The starting design is a helical minibinder of 90 residues, and its target is a permuted papain-like amidase of the YaeF/Yiix C92 family, from Bacteroidales. The structures and binding effects described here all come from computation, and none has been measured.

Target sequence: MTAKTLLFAAALCAAAFSSCATHRTPGDGALRTGDLVFVGIPSDYSLGDGSMAGAIGEATGGGDSLNIIHVAILEVAGDSTWIIDATIKRNVDRHPLDTFIRDFTLKDGSLPTFIIKRLKDPAGAEKFVENAKSHLGEPYDAAFLPDNGALYCSELVRDSYVAEDGSHLFAQAPMNFKDADGQMPLYWQQLFDLLGMPVPQGVEGTNPRAMCGESILETVRTGF

Starting design: SEEERLKRRIERIADVLFSMMRERAEPEDAEKVAELQEKMKKAIEDDDRKAFDEVAIELLDIFQPDSDITILFGFLKYLFPRYLKVRRRR

The two are predicted to dock like this:
Amino acid sequence: MTAKTLLFAAALCAAAFSSCATHRTPGDGALRTGDLVFVGIPSDYSLGDGSMAGAIGEATGGGDSLNIIHVAILEVAGDSTWIIDATIKRNVDRHPLDTFIRDFTLKDGSLPTFIIKRLKDPAGAEKFVENAKSHLGEPYDAAFLPDNGALYCSELVRDSYVAEDGSHLFAQAPMNFKDADGQMPLYWQQLFDLLGMPVPQGVEGTNPRAMCGESILETVRTGF
Amino acid sequence: SEEERLKRRIERIADVLFSMMRERAEPEDAEKVAELQEKMKKAIEDDDRKAFDEVAIELLDIFQPDSDITILFGFLKYLFPRYLKVRRRR
């Protein structure tokens, strides 16, 4: 037992050190104000067949091993790292990084994959974070509609990352709730019936997976 | 009226949510969930947004990451402020 454990751990460390030697180029991945944190869960993580994560994965064409379910904004203030994001639990809120990590800890106690990305042209990052702060306290937009006095996760990011000329840095596209066969899942129909609103199929919007893949972003690191 | 429609919808969603929480709660959480459900009912009856929000956080801490429960809370948190705004104009 002990010898097998040490040999296995040593083998992993040796492989990691070999990879680390090739990864010890400049750029240590230090967090900066205006960085974005994307939250990914494994595509095979079970939240139940009728879950929102499962329905999102079907609608966004998730053939990847990782479902990107959320995006948050980082602020570095002195020695502290803060998150500004829109969640159902906290609305638009600013909270310590530790609170964010705890909130996204999976049911089995494991952490999701956190992917930290940065604008390739980071000019204006401080202003974008200040724009996000102007939304603090706004309710989460569970209806996924624009201009309704509420914001969902990627909507907060898009509405905050606005250039001086008023143009948005991140794109919109018609939202898609339909599955691969072009059918509206019963899950979404039943949920929006409860809300008393139609499923916002085809309404211009954002989602964290599409945002994560935008070419204006580069990966800073994975994990904290 | 719009006020009455919003209140009925909030109550319907709350009923679905409470049933789901009772069904899905782990045995060790059942008593705490029942206590928090009663506090939530009272917050809705009293139009007390602050109490509603505080209880919602406690319940979400128990059930996270249950997506069904989370989105139903999202609907309540979307509708409740809108109901309160309509009610204030009365």

The binder leans mostly on helix 4, whose F75, Y78 and L79 gather around the target's L195. From helix 1, R9 and I13 reach the neighboring target residue L194. Helix 3 faces a target loop, where the binder's D61 forms a salt bridge with K89. Each mutant is compared with the parent sequence, meaning the best design up to that point.

The first mutant combines R12K, K77Y and L79I. R12 grazes the target's L194, K77 rests on its I88, and L79 on its L195. The predicted outcome for engagement of the target is a loss. K12 and Y77 settle against those same partners, but I79 lets go of L195 and the binder shifts. The lost nonpolar contact may contribute, although any of the mutations could be responsible.

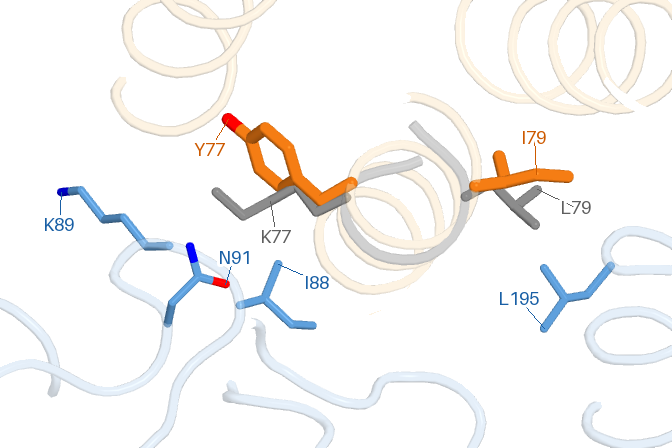
K77Y and L79I near target residues I88, K89, N91 and L195, with old side chains gray, new ones orange and the target's residues blue. In every panel, a dashed line is a polar contact in that particular model; the text counts only contacts that most of the models share.

Next come L60F, P65S and T70W, at positions that lie against the target's K89, K107 and I88, respectively. For this variant, predicted affinity falls. F60 and W70 keep their partners, but S65 only brushes K107, and the binder's K77 leaves I88. The larger aromatic side chains may crowd this target loop.

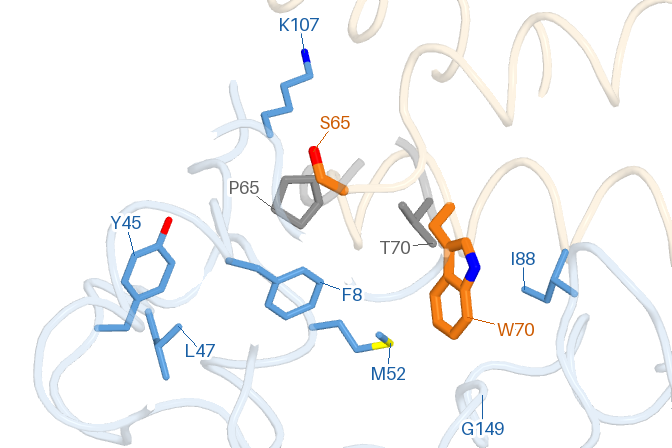
P65S and T70W with target residues including M52, I88 and K107.

Q64H, S67E and F75V follow. Q64 skims the target's K89 and D103, S67 sits on its M52, and F75 covers its A142, L191 and L195. These mutations boost predicted affinity, and all are carried forward into the new parent sequence.

H64 lies against the target's D103 and hydrogen-bonds to the backbone of T105. V75 meets the target's L194 and L195, while E67 makes only glancing contact. The binder's D68 loses its hydrogen bond to the target's Y187, but R49 gains one to the G137 backbone, and D53 and K77 both bond to N91. A smaller residue at 75 may let the helices settle into this polar network, though the credit cannot be divided.

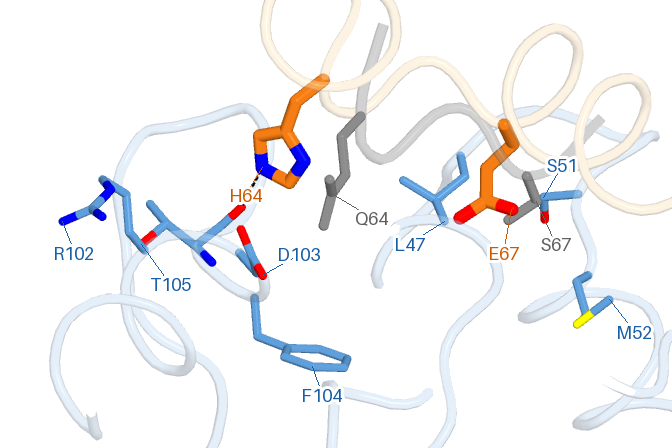
S67E and Q64H with target residues including S51, M52, D103 and T105.

Another mutant carries L60Q, E67D and Y78F. L60 rests on the target's K89, E67 grazes its S51 and M52, and Y78 lies against its A143 and L195. Modelled affinity is sharply decreased relative to the parent sequence. Q60 hardly reaches K89, D67 has no stable partner, and F78 moves toward the target's D141 and A142. The binder shifts and the hydrogen bonds from R49 and D53 disappear, which probably adds to the cost.

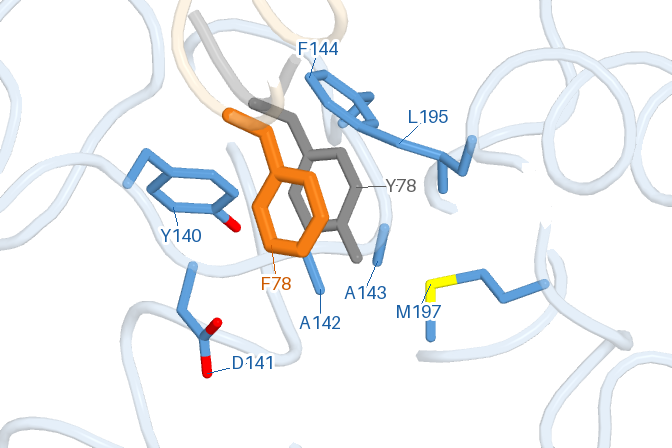
Y78F with target residues including D141, A142, A143 and L195.

I57H, D61N and T70S all face one target loop, where I57 leans on K89, D61 pairs with its charge, and T70 touches I88. With these mutations, the binder is predicted to grip the target much worse. H57 and N61 lose steady contact, S70 only skims I88, and the hydrogen bonds from the binder's R49, D53 and H64 vanish. Asparagine has nearly the shape of aspartate but no charge, so the missing salt bridge is a plausible cause.

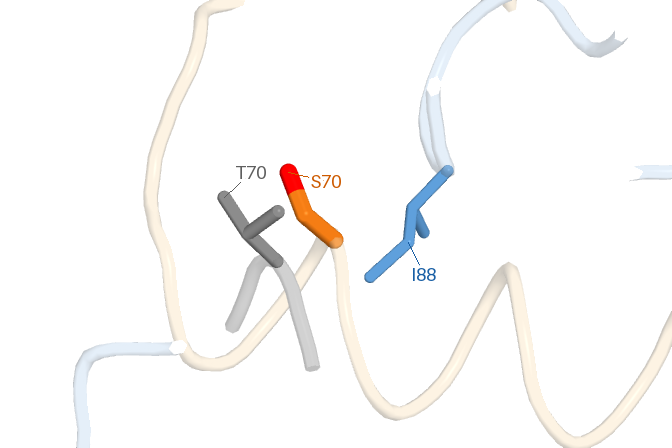
T70S beside the target's I88.

In the M20V, I71S and P81V mutant, only I71 starts with any regular contact, lightly touching the target's M52, I88, Y187 and L191. With these mutations in place, computed binding is stronger than for the parent sequence, and all three are kept.

S71 hydrogen-bonds to the target's Y187 and V81 rests on its P139, while V20 stays out of the interface. The binder's V75 gains the target's L191, and K85 replaces R82 in bonding to the backbone of the target's N148. Trading a loosely fitting nonpolar side chain for a small hydrogen-bonding one may help, as may the added contact at 81.

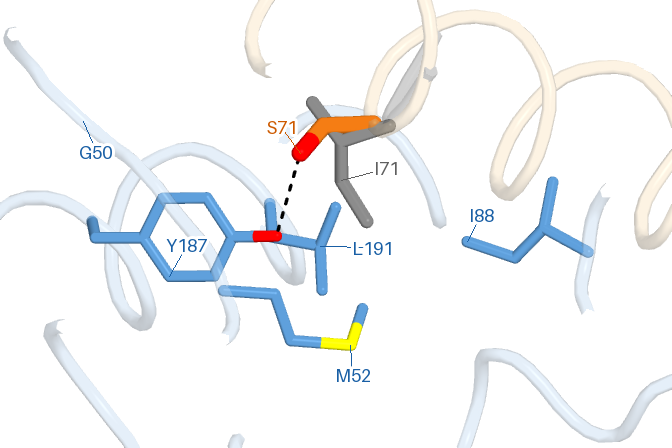
I71S with target residues including M52, Y187 and L191.

R12E, I13V and R82M are tried next. R12 has no steady partner, I13 sits on the target's L194, and R82 grazes its M197. Predicted engagement is essentially unchanged, so the parent sequence stays. V13 still reaches L194, E12 remains free, and M82 brushes the target's N148. The likely explanation is that positions 12 and 82 are peripheral and that valine preserves the nonpolar contact at 13.

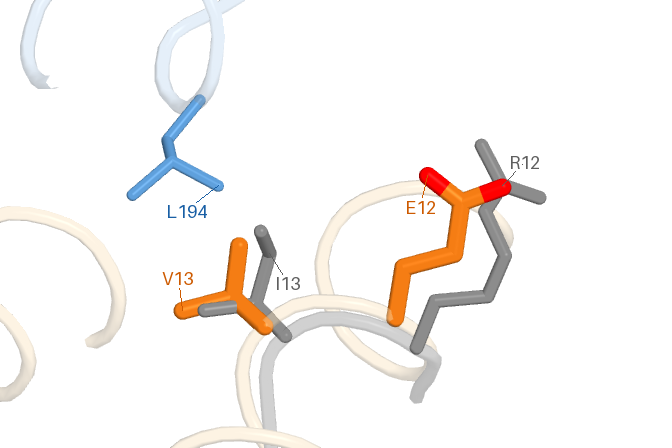
I13V and R12E near the target's L194.

R9L and R49L are then combined with L79I. R9 hydrogen-bonds to the backbone of the target's L194, R49 bonds to the G137 backbone and lies across P139, and L79 touches L195. For this variant, predicted affinity falls steeply. L9 keeps only faint contact, L49 has none that lasts, and the binder's I13 leaves L194. I79 holds on to L195 this time, which points toward the arginines: a leucine side chain cannot donate their hydrogen bonds.

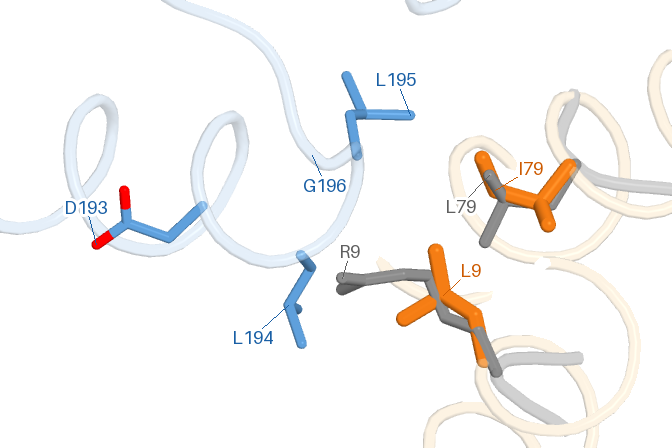
R9L and L79I with the target's D193, L194, L195 and G196.

The R49M, D61Q and T70L mutant alters the residues that meet the target's G137 and P139, its K89, and its I88, respectively. These mutations compromise predicted affinity. L70 stays on I88, but M49 loses its hold and Q61 merely brushes the target's K89 and R90. Removing both a backbone hydrogen bond and a salt bridge probably explains the decline.

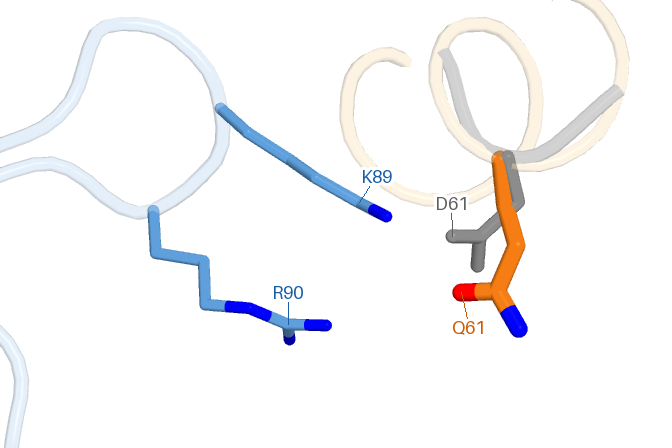
D61Q beside the target's K89 and R90.

D53E, L60F and K77V come next. D53 and K77 hydrogen-bond to the target's N91, K77 also bonds to the I88 backbone, and L60 rests on K89. Modelled affinity is greatly decreased relative to the parent sequence. E53 keeps its bond and F60 spans I88 and K89, but V77 scarcely reaches either former partner. The binder's H64 bond and T70 contact also go. Valine's inability to replace the lysine's hydrogen bonds is one likely factor.

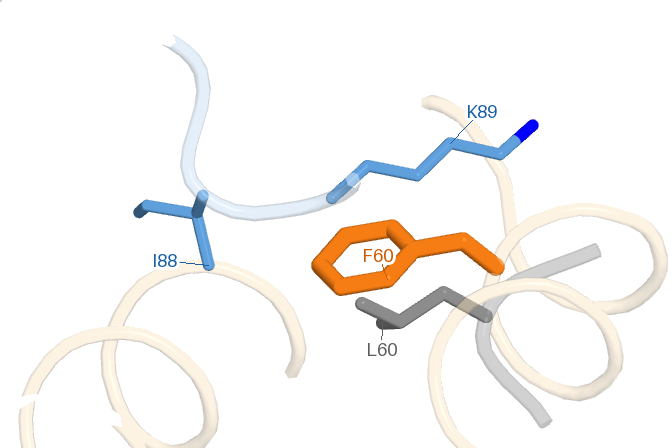
L60F against the target's I88 and K89.

D68E, S71I and Y78L all lie in helix 4. D68 has no steady contact, S71 bonds to the target's Y187, and Y78 covers its A143, L195 and M197. With these mutations, the binder is expected to grip worse. E68 and I71 instead meet T5 and L6 near the target's N terminus, while L78 gains A142 but misses M197. The binder's V75 also leaves the target's L191. The new contacts apparently do not repay these losses and the missing Y187 bond.

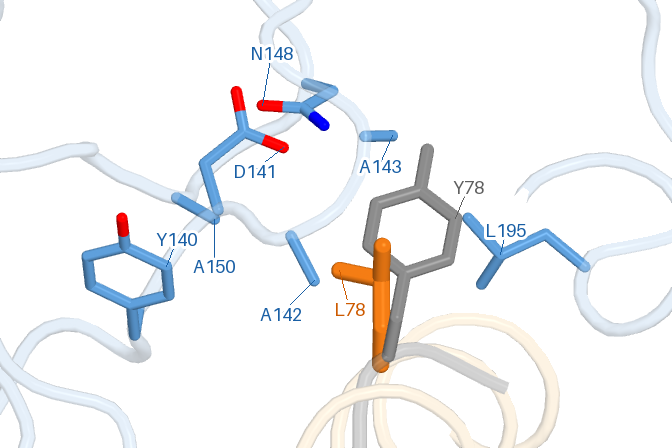
Y78L with target residues including A142, A143 and L195.

Then come D61W, E67H and G74I. D61 pairs with the target's K89, E67 skims its L47, S51 and M52, and G74 lies just within reach of its I88 and A142. With these in place, computed binding is far weaker than for the parent sequence. W61 turns to the target's R102, H67 grazes its L6 and L7, and I74 presses on I88. The binder shifts, losing contacts from I13, H64 and T70. Added bulk where glycine sat may compound the loss of the salt bridge.

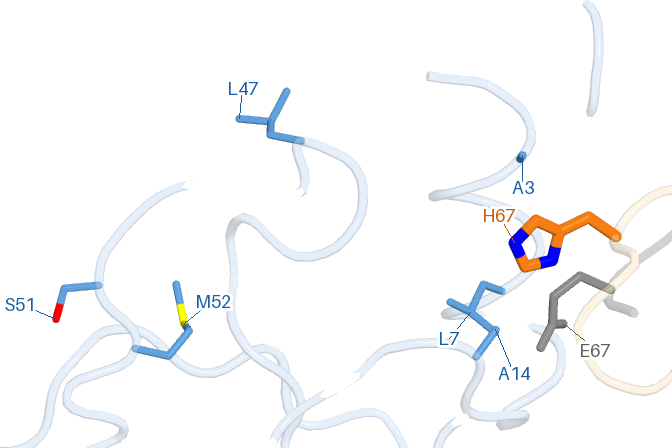
E67H with target residues including L7, L47, S51 and M52.

L60N and D61P change two residues that contact the target's K89, and they come with L72F, where the leucine grazes the target's L194. The predicted outcome is a large loss. N60 stays on K89, P61 has no stable partner, and F72 meets the target's Y187 and L194. The binder repositions, and helix 3 rearranges its contacts. Proline removes the charge and lacks a backbone NH, so it may also distort that helix.

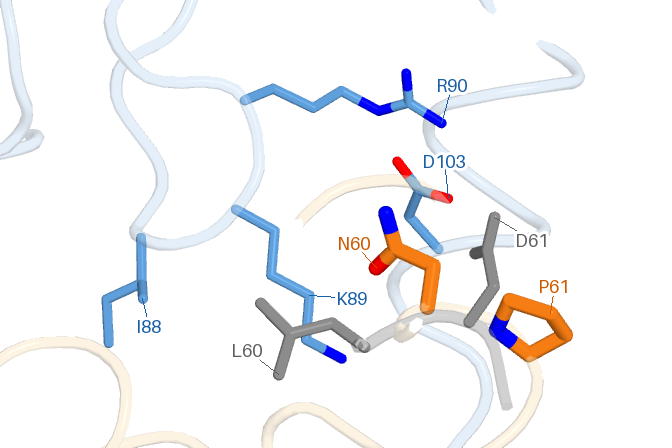
L60N and D61P near the target's I88, K89, R90 and D103.

R9M, L60R and V75A touch separate parts of the interface. R9 bonds to the backbone of the target's L194, L60 leans on its K89, and V75 nestles among its L191, L194 and L195. Predicted affinity falls sharply. No reliable bound arrangement emerges, so the new contacts cannot be read. Plausibly, methionine forfeits the hydrogen bond, arginine repels K89, and alanine is too small for the leucine patch.

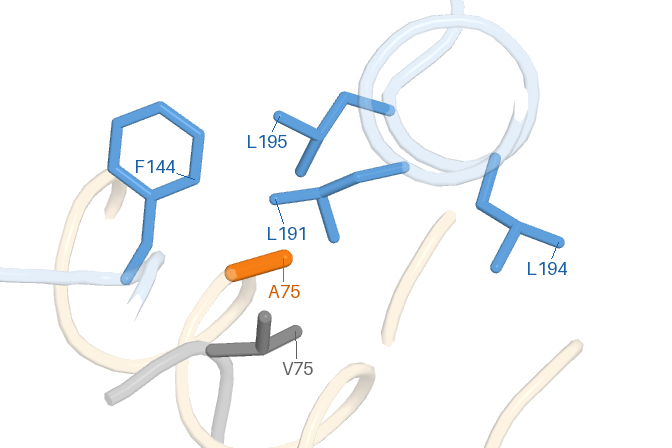
V75A with the target's F144, L191, L194 and L195.

D53Y, D61G and E67S each remove a negative charge. D53 bonds to the target's N91, D61 pairs with its K89, and E67 lightly touches its L47, S51 and M52. These mutations severely compromise predicted affinity. Y53 only skims the target's N91 and P139, G61 and S67 have no steady partners, and the binder's R49 and P65 lose their contacts too. The polar links from helix 3 again seem important.

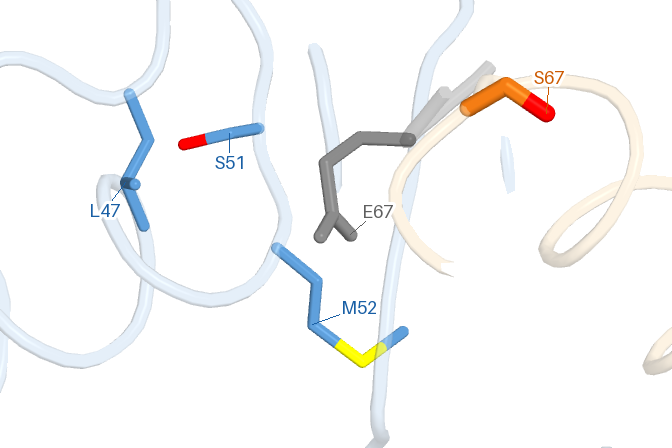
E67S near the target's L47, S51 and M52.

In the I57H, S71V and R82F mutant, the original residues respectively rest on the target's K89, bond to its Y187 and graze its M197. Modelled affinity is decreased relative to the parent sequence. H57 keeps K89 and adds a hydrogen bond to the target's R90, but V71 makes only light contacts and F82 no steady ones. The binder's H64 also loses its bond to the target's T105. As with isoleucine, valine at 71 has no hydroxyl to offer Y187, which may be part of the cost.

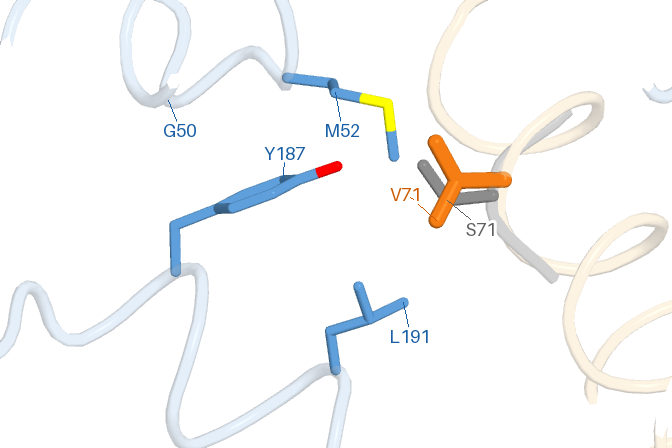
S71V with the target's G50, M52, Y187 and L191.

The best design overall carries M20V, Q64H, S67E, I71S, F75V and P81V. It is predicted to bind far better than the starting design, and its modelled interface is a confident one.

Final design: SEEERLKRRIERIADVLFSVMRERAEPEDAEKVAELQEKMKKAIEDDDRKAFDEVAIELLDIFHPDEDITSLFGVLKYLFVRYLKVRRRR

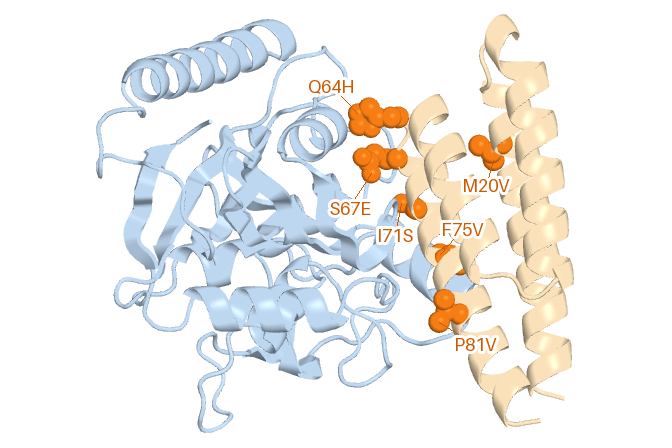
The final complex, with the target pale blue, the binder pale orange and the side chains that differ from the start as orange spheres.

Because the mutations always came in groups, the lessons for individual positions are inferences. The predictions favor nonpolar contact with the target's L191, L194 and L195, supplied by a compact valine at binder position 75, tyrosine at 78, leucine at 79, and isoleucine or valine at 13. The target's I88 and K89 loop is best met by the binder's I57, L60 and T70, with a negative charge at 61. Every mutant that replaces L60 or D61 is predicted to bind worse.

Around these patches, the predictions favor side chains that form hydrogen bonds: the binder's R9 and R49 to the target backbone at L194 and G137, D53 and K77 to N91, H64 to the T105 backbone, and S71 to Y187. Binder positions 12 and 82 appear more forgiving. The changes to avoid are replacing those polar side chains with nonpolar ones, removing the charge that faces the target's K89, and adding bulk against its I88.